A phenylalanine sits exposed on a strand of the target, a group-specific protein from Bacillus, among hydrophobic side chains bordered by glutamates and lysines. The binder facing it is a 116-residue nanobody.

Target sequence: MFKKIGVITLLFFLLSTNAFANTNKQIEVFDCKKEMVVQKQSLDAAIQKEAVQYAESITGPFKNLNVVPKDGHMIKIPLSKPVPITNQWLHTTIDEVLILLPLNEKPYIMLYDDENNPHFYYVKGDPKILLKQMNVKL

Starting binder sequence: EVQLVESGGGLVQPGRSLTLSCAASGFTLSNLFSGWYRQAPGKQRELVAAILGGSTDYADSVKGRFTISRDNAKNSIYLQMNSLRPEDTALYYCAALEFGPLRVYWGQGTQVTVSS

The two are predicted to dock like this:
């Protein structure tokens, strides 16, 4: 799906964000206190599956307007193929999951809808385990 | 080139108002987390106001006095600062967080001084 219809010539030169972007997608870990990405790794099927499971286990909207943690981590997990999400809050197709892991607070996720509007939710499970699974230096 | 450029700072009397502006170039602000931070002499930088999508948030010390807004056509965010107090004196920074790749952008800052 083309989210932006731009200049055709420039699109051809800039490499449509299609297949090439998908082969170069990376999982990124952001350290909120350092305000920088501290780890990148190649897309992994097991990590993608886990991210989708969190996105399918939404328990309710995140109600705090301060959506970026002051301390802790964020993990961006791109999906190699789009996934439909349908529940009482969201009817969309997602192509990435952002996992927000505030220090000493309940984890939550962010999902972009088809119009690139962000939506924040609490989820089941313990997404903090991803930090250990990915060997993130704490 | 990727930049955030602040403007609108200055010297004002207590109780007066200022509007800060932050223009982005080289990237689009819409749907990014963005906001205003400030750093007073001898203090740590603190988040003052943030905007993401249709949601805003504020530090307790500025709620009811400051308002953040975004103009997507101008690729800019603003901070309306009303009822300014001497303790609002600080260097004010614009910042944005890009989610793909995860990257933080900072402006150079604009000084706000609230004094007689």
């Amino acid at each position: 799906m083309f989210k932006k219809i731009g200049v055709i010539t420039l699109l051809f030169f800039l490499l449509s964000t299609n297949a090439f972007a998908n082969t170069n997608k990376q999982i990124e870990v952001f350290d909120c206190k350092k305000e920088m990405v501290v780890q990148k790794q190649s897309l992994d099927a097991a990590i993608q599956k886990e991210a989708v499971q969190y996105a399918e286990s939404i328990t309710g909207p995140f109600k705090n307007l301060n959506v970026v943690p002051k301390d802790g981590h964020m993990i961006k997990i791109p999906l190699s193929k789009p996934v439909p999400i349908t529940n009482q809050w969201l009817h969309t197709t997602i192509d990435e999951v952002l996992i927000l892991l505030p220090l000493n607070e309940k984890p939550y996720i962010m999902l972009y809808d088809d119009e690139n509007n962000p939506h924040f939710y609490y989820v089941k499970g313990d997404p903090k385990i991803l930090l250990k699974q990915m060997n993130v230096k704490l | 080139e990727v930049q955030l450029v602040e403007s609108g700072g200055g010297l004002v009397q207590p109780g007066r108002s200022l509007t800060l502006s932050c223009a982005a170039s080289g990237f689009t602000l819409s749907n990014l987390f963005s906001g205003w931070y400030r750093q007073a002499p001898g203090k740590q930088r603190e988040l003052v106001a943030a905007i993401l999508g249709g949601s805003t948030d504020y530090a307790d010390s500025v709620k009811g006095r400051f308002t953040i807004s975004r103009d997507n056509a101008k690729n800019s965010i603003y901070l309306q600062m009303n009822s300014l107090r001497p303790e609002d004196t600080a260097l004010y920074y614009c910042a944005a967080l890009e989610f793909g790749p995860l990257r933080v952008y900072w402006g150079q800052g604009t000084q706000v001084t609230v004094s007689s």

All structures and binding outcomes here come from computed predictions, not measurements. Numbering runs sequentially along each chain and follows no antibody scheme.

At the start, the binder's CDR3 lays Leu97, Leu102 and Val104 against that phenylalanine, target Phe30, while binder Phe99 meets target Leu98, Met110 and Tyr112. CDR1 and CDR2 reach the target's loop from Leu65 to Val68 and the region around Pro118. Each design is built on the baseline, the best sequence so far, and compared with it.

## Design 1: position 104

If the binder takes on valine 104 to arginine, its predicted engagement with the target is greatly enhanced. Val104 in CDR3 touches target Phe30 and Glu35. The arginine keeps only Glu35, and binder Leu102 loses target Lys76. A positive side chain probably suits the acidic neighbour better than valine does, although this model shows no salt bridge. Arg104 enters the baseline.

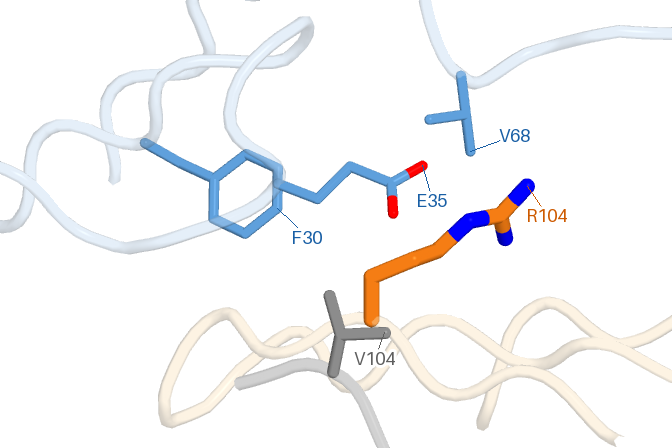
Valine 104 to arginine beside target Phe30, Glu35 and Val68, with the old side chain gray, the new one orange and the target's residues blue. Each close-up shows one of several predicted models, with close polar atoms joined by dashes; the text goes by what most predictions agree on, which may be fewer bonds.

## Design 2: positions 50 and 57

Once alanine 50 to glutamine and aspartate 57 to asparagine are made, the binder is expected to grip more loosely than the baseline. In CDR2, Gln50 turns a glancing contact with target Leu65 into a hydrogen bond to its backbone, while Asn57 rests on Leu65 as the aspartate does. Binder Leu102 also regains target Lys76. These gains do not explain the decline, and neither swap is kept.

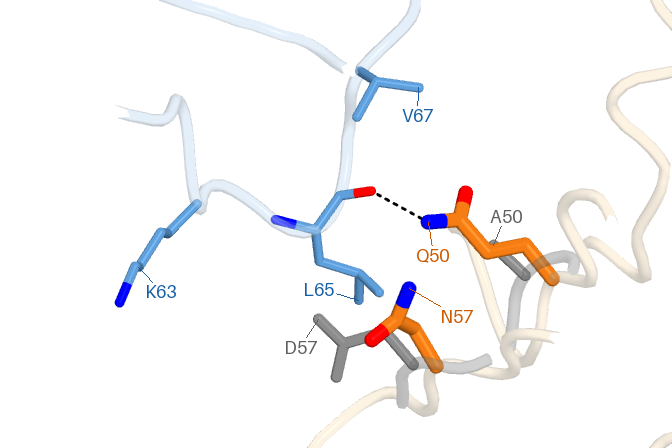
Aspartate 57 to asparagine and alanine 50 to glutamine, with target Lys63, Leu65 and Val67.

## Design 3: positions 33 and 102

Quick pass on phenylalanine 33 to glycine with leucine 102 to asparagine: the pair seems to hurt predicted binding badly. In the baseline, Phe33 covers target Val67 and Val68, while Leu102 lies on target Phe30 and Leu98 and hydrogen-bonds through its backbone to Glu28. The variant cannot be placed reliably. Both swaps remove hydrophobic surface, so either could be responsible.

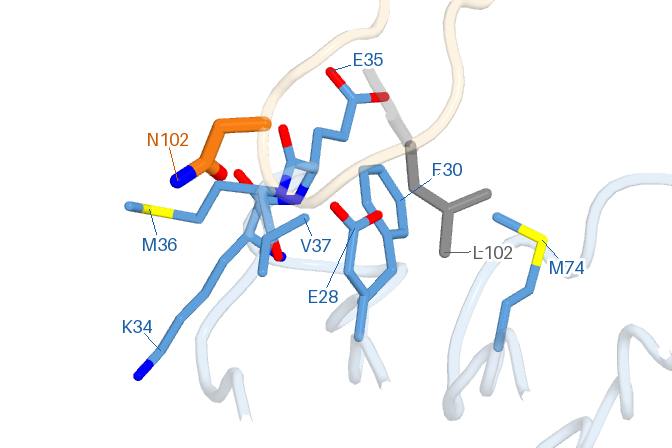
Leucine 102 to asparagine, drawn on the baseline's pose near target Glu28, Phe30 and Met74.

## Design 4: position 101

The proline 101 to valine variant's computed affinity decreases. Either residue only grazes target Glu28 and Lys76. Binder Phe99 gains target Val68, Met74 and Phe120, but the backbone hydrogen bond from binder Leu102 to target Glu28 disappears. Proline's rigid ring may hold CDR3 in a shape that supports this bond, and Pro101 stays.

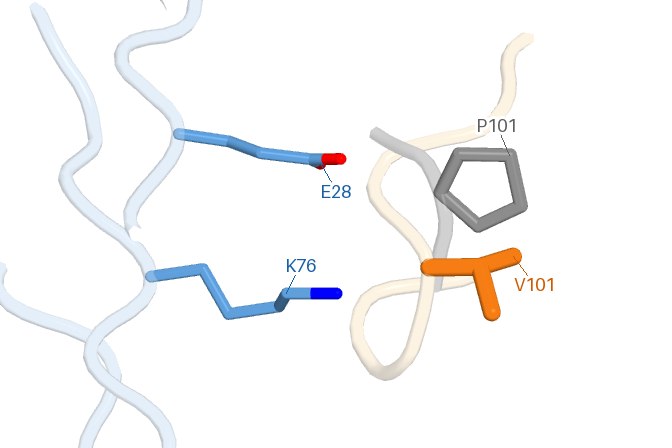
Proline 101 to valine, with target Glu28 and Lys76.

## Design 5: position 53

Here glycine 53 to serine keeps modelled binding about steady. The glycine in CDR2 has no lasting contact with the target, and the serine reaches target Asn117. That small addition appears to be worth little, and the baseline is unchanged.

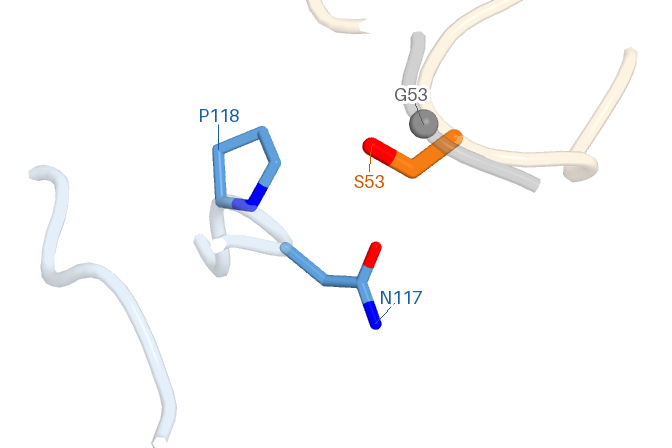
Glycine 53 to serine, with target Asn117 and Pro118.

## Design 6: position 33

If the binder takes on phenylalanine 33 to threonine, its engagement will likely be severely impaired. With the CDR1 ring gone from target Val67 and Val68, no dependable complex emerges. This lone swap isolates the importance of Phe33: a short, partly polar side chain presumably cannot cover the valines as the ring does.

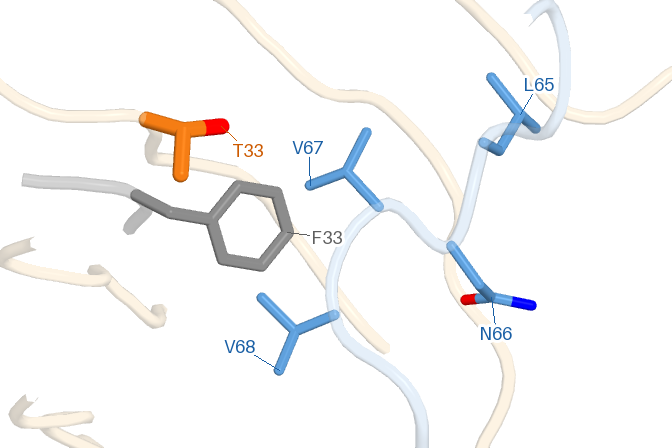
Phenylalanine 33 to threonine, with the target loop from Leu65 to Val68.

## Design 7: positions 57 and 102

Once aspartate 57 to serine and leucine 102 to valine are made, the predicted grip is far looser than the baseline's. Asp57 ordinarily meets target Leu65, and Leu102 spans target Phe30 and Leu98. The variant's placement is too uncertain to read new contacts. Valine may be too short for that span, but its effect cannot be separated from the serine's.

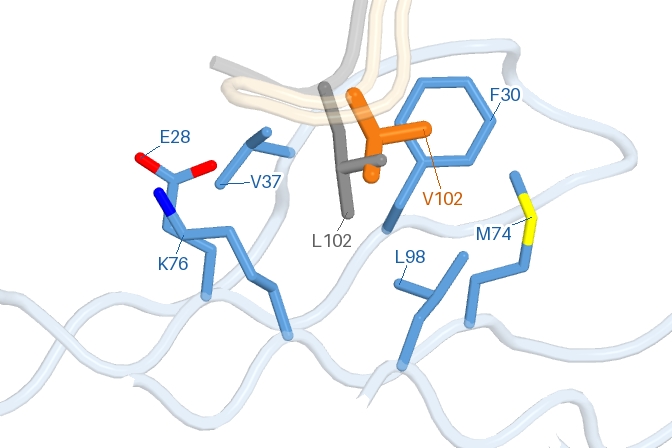
Leucine 102 to valine, with target Phe30, Met74 and Leu98.

## Design 8: positions 57 and 98

Quick pass on aspartate 57 to tyrosine with glutamate 98 to aspartate: this seems to help predicted binding. Tyr57 extends the contact with target Leu65 to Asn66, whereas binder residue 98 has no stable contact in either form. Binder Phe99 gains target Val68 and Phe120, and binder Leu102 gains Lys76. In exchange, binder Leu47, Leu97 and Trp106 let go of target Asn66, Met74 and Glu35, respectively.

The broad ring plausibly covers the target loop better, though Asp98 could also act by reshaping CDR3. Both swaps join the baseline.

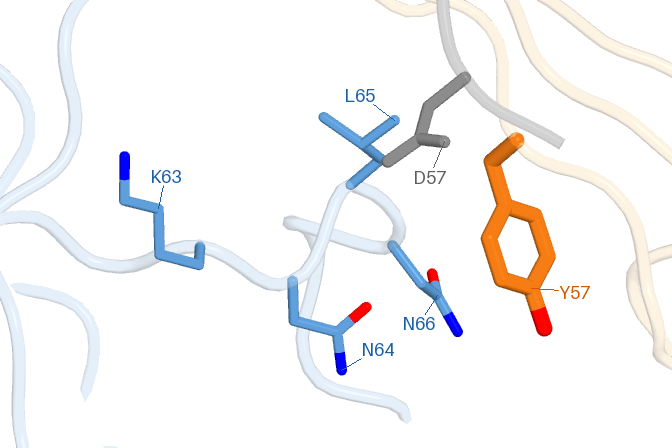
Aspartate 57 to tyrosine, with target Lys63, Asn64, Leu65 and Asn66.

## Design 9: positions 99 and 102

With phenylalanine 99 to tryptophan and leucine 102 to lysine, the variant's computed affinity decreases sharply. Baseline Phe99 nestles among target Val68, Leu98, Met110 and Phe120, and Leu102 among target Phe30, Met74, Lys76 and Leu98. No convincing arrangement replaces this one. Tryptophan may be too bulky, or lysine may bring a charge onto hydrophobic surface beside another lysine.

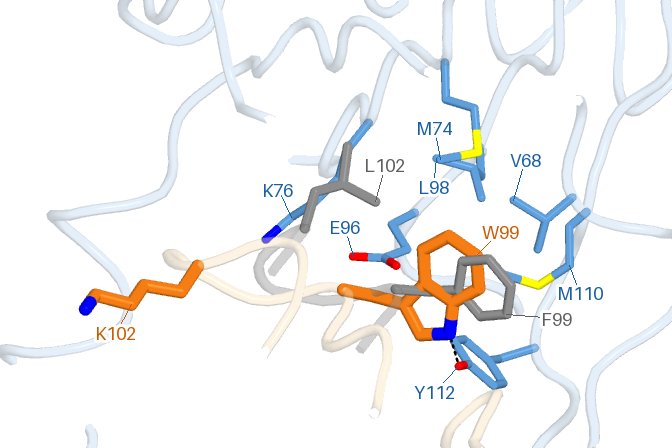
Phenylalanine 99 to tryptophan and leucine 102 to lysine, with target Met74, Lys76, Leu98 and Met110.

## Design 10: positions 55 and 97

Here serine 55 to methionine and leucine 97 to tyrosine keep predicted binding roughly steady. Met55 settles against target Leu65, which the serine only brushes, while Tyr97 keeps target Val68 but loses Phe30. Binder Asn31 gains a hydrogen bond to the backbone of target Asn116 and binder Phe99 reaches Val67, but binder Leu102 loses its bond to Glu28. Gains and losses may cancel, and neither swap is carried forward.

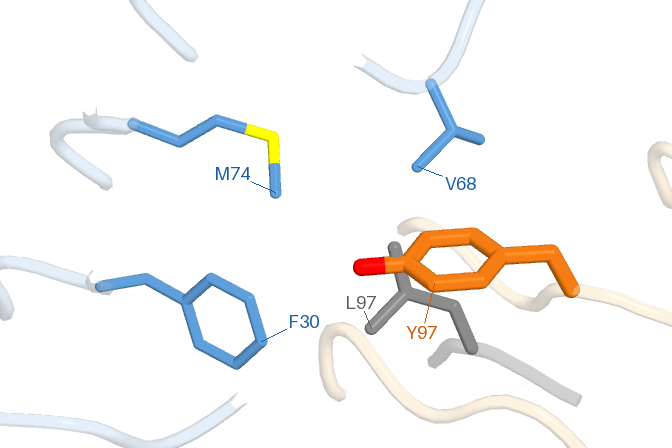
Leucine 97 to tyrosine, with target Phe30, Val68 and Met74.

## Design 11: positions 56 and 102

If the binder takes on threonine 56 to phenylalanine and leucine 102 to lysine, its engagement will likely be greatly impaired. The model finds no trustworthy way to seat it. Thr56 only skims target Leu65, whereas Leu102 lies against the hydrophobic strand surface. Suspicion falls on the lysine, shared with design 9, although neither design tests it alone.

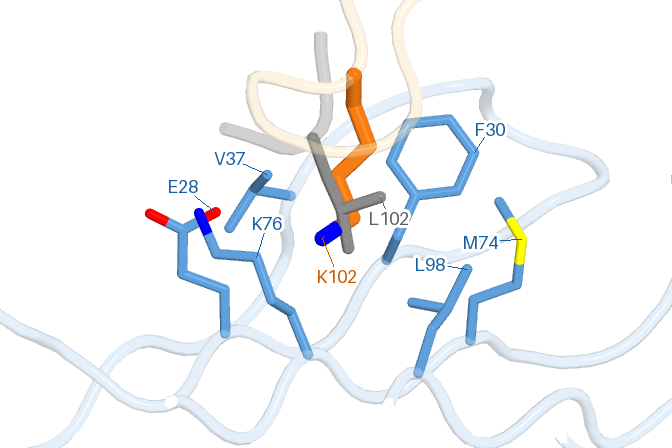
Leucine 102 to lysine, with target Phe30, Met74, Lys76 and Leu98.

## Design 12: position 104

Once arginine 104 to serine is made, the binder is expected to grip far more loosely. In the current baseline, Arg104 forms a salt bridge with target Glu35. Serine instead hydrogen-bonds to that residue's backbone, and binder Leu102 loses its bond to target Glu28. Binder Arg45 picks up a salt bridge to Glu35 without making up the loss. Together with design 1, this suggests that position 104 favors a long, positive side chain.

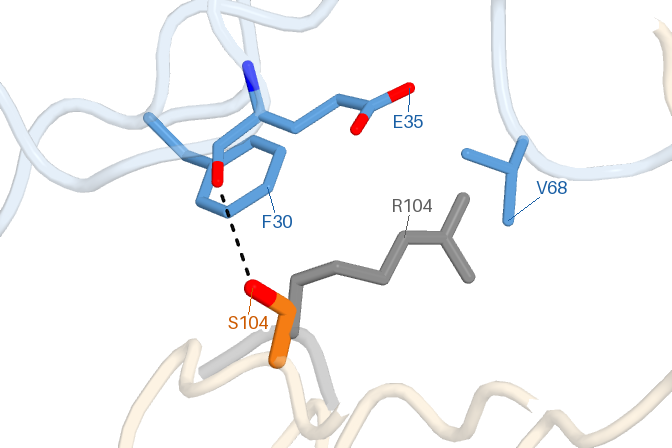
Arginine 104 to serine, with target Phe30, Glu35 and Val68.

## Design 13: positions 53 and 100

Quick pass on glycine 53 to serine with glycine 100 to aspartate: the pair seems to help predicted binding greatly. Gly100 hardly reaches target Lys76, but Asp100 forms a salt bridge with it, despite lying against the like-charged target Glu96. Ser53 adds a contact with target Pro118. Binder Leu97 regains target Met74, binder Leu102 leans on Glu28, and binder Trp106 recovers its hydrogen bond to Glu35.

Since the serine alone is neutral on an earlier baseline, the new charge pair is the likelier cause. Both swaps enter the baseline.

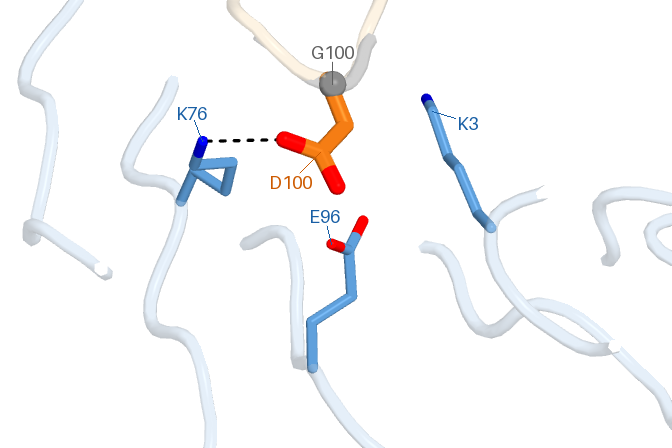
Glycine 100 to aspartate, with target Lys3, Lys76 and Glu96.

## Design 14: positions 52 and 53

With leucine 52 to threonine and serine 53 to arginine, the variant's modelled affinity decreases steeply. Thr52 holds target Pro118 but loses Phe120, and Arg53 leaves Pro118 to hydrogen-bond with the backbone of target Glu115. Binder Leu97 comes off target Phe30 and Val68, while binder Phe99 trades Val68 for Tyr112 and a backbone bond to Lys76. The new polar bonds apparently cannot repay the lost hydrophobic contact.

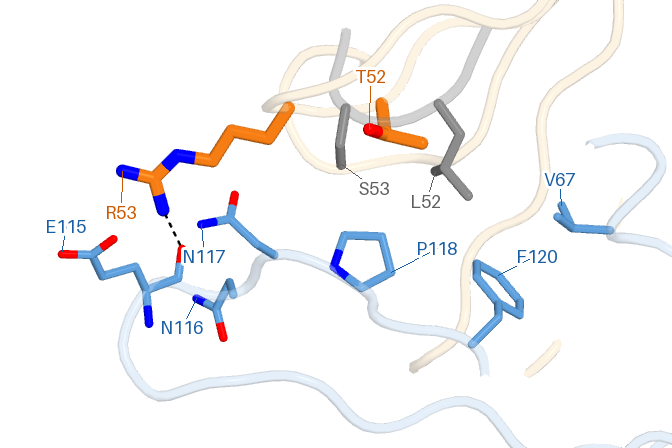
Serine 53 to arginine and leucine 52 to threonine, with target Glu115, Pro118 and Phe120.

## Design 15: positions 53 and 99

Here serine 53 to lysine and phenylalanine 99 to methionine lower predicted binding by a wide margin. Lys53 keeps target Pro118 and adds Asn117. Met99 retains target Leu98 and Met110 and adds Tyr112, but gives up Val68, Met74 and Phe120. Binder Leu97 loses target Phe30, and binder Asp100 sits less snugly by Lys76 and Glu96. A flexible chain probably fills this hollow less well than a ring, though the lysine may contribute.

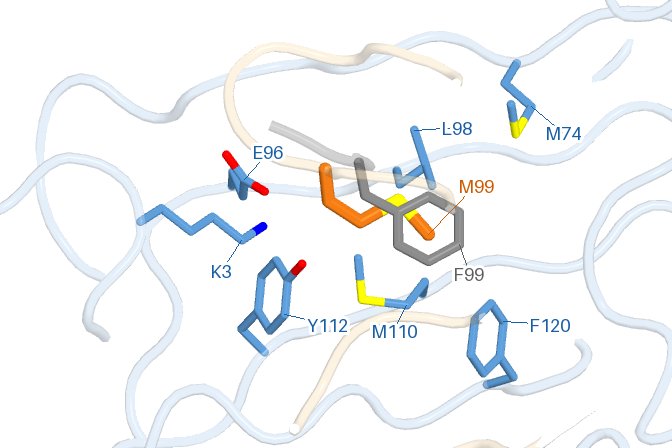
Phenylalanine 99 to methionine, with target Met74, Leu98, Met110, Tyr112 and Phe120.

## Design 16: positions 33 and 53

If the binder takes on phenylalanine 33 to glycine and serine 53 to arginine, its engagement will likely be heavily impaired. The swaps remove the ring on target Val67 and Val68 and put a long, charged side chain by target Pro118. The resulting complex is too uncertain to interpret. Given design 6, losing the ring could be enough.

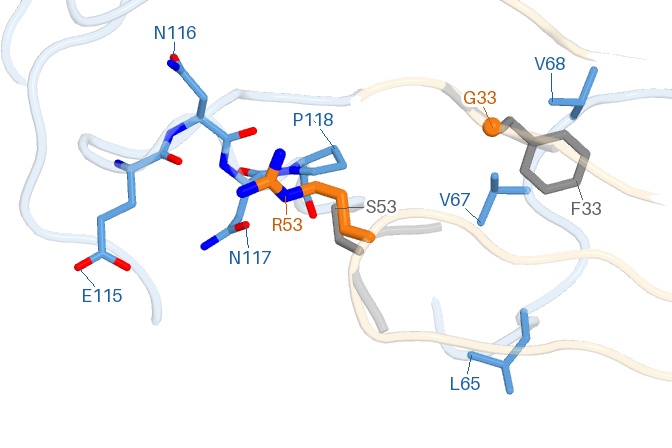
Serine 53 to arginine and phenylalanine 33 to glycine, drawn on the baseline's pose near target Val67, Val68 and Pro118.

## Design 17: positions 56 and 102

Once threonine 56 to leucine and leucine 102 to tyrosine are made, the computed grip is much looser. Leu56 finds no steady partner. Tyr102 keeps target Phe30 and Met74 but loses Lys76, Leu98 and the backbone bond to Glu28. Binder Leu97 also leaves target Phe30 and Met74, and binder Tyr57 leaves Asn66, while new contacts from binder Leu47 and Ser53 fail to compensate. The larger ring may be crowding CDR3 out of position.

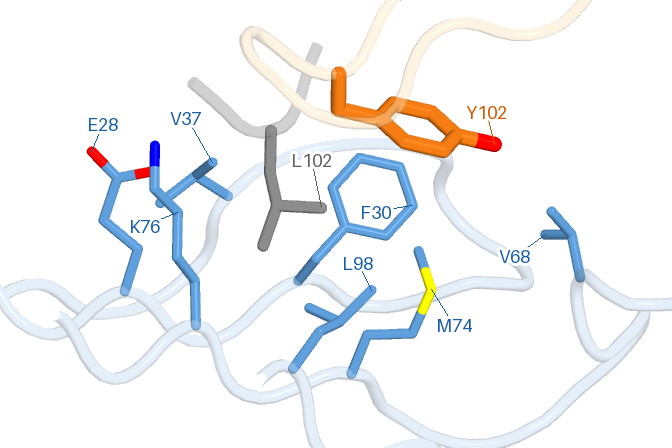
Leucine 102 to tyrosine, with target Glu28, Phe30, Met74 and Leu98.

## Design 18: positions 97 and 103

Quick pass on leucine 97 to alanine with arginine 103 to leucine: this seems to hurt predicted binding severely. Baseline Leu97 touches target Phe30, Val68 and Met74, while Arg103 has no persistent contact. The variant settles into no reliable orientation. Alanine probably leaves a hydrophobic gap, although an indirect effect of Leu103 on the loop remains possible.

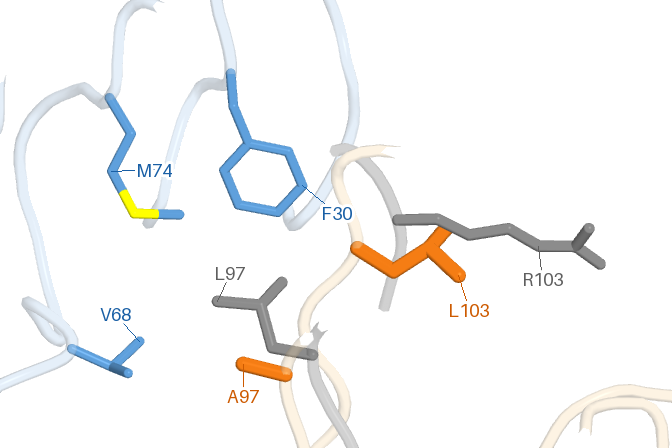
Leucine 97 to alanine and arginine 103 to leucine, with target Phe30, Val68 and Met74.

## What the target favors

The best overall is design 13, predicted to bind far better than the start and modelled with a confident interface. It carries glycine 53 to serine, aspartate 57 to tyrosine, glutamate 98 to aspartate, glycine 100 to aspartate and valine 104 to arginine.

Final binder sequence: EVQLVESGGGLVQPGRSLTLSCAASGFTLSNLFSGWYRQAPGKQRELVAAILSGSTYYADSVKGRFTISRDNAKNSIYLQMNSLRPEDTALYYCAALDFDPLRRYWGQGTQVTVSS

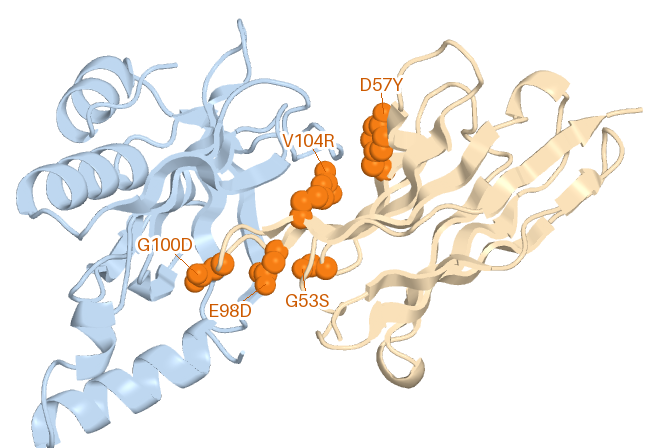
The whole final complex, with the target pale blue, the binder pale orange and the side chains that differ from the start as orange spheres.

The predictions favor a closely fitted hydrophobic centre. Binder Leu97 and Leu102 cover target Phe30 and Met74, binder Phe99 sits by target Leu98, Met110 and Phe120, and binder Phe33 covers target Val67 and Val68. In CDR2, they favor leucine at 52 against target Pro118 and Phe120, a small residue at 53, and probably tyrosine at 57 along target Leu65 and Asn66.

Around that centre they favor complementary charges, with binder Arg104 facing target Glu35 and binder Asp100 facing target Lys76. Proline is preferred to valine at binder position 101, perhaps because it supports the neighbouring backbone bond to target Glu28.

The clearest things to avoid in the binder are shrinking Phe33 and replacing Arg104 with a short, neutral residue. Paired swaps also argue against changing the size or polarity of Leu102, replacing Phe99, trimming Leu52 or Leu97, and placing a long, positive side chain at 53.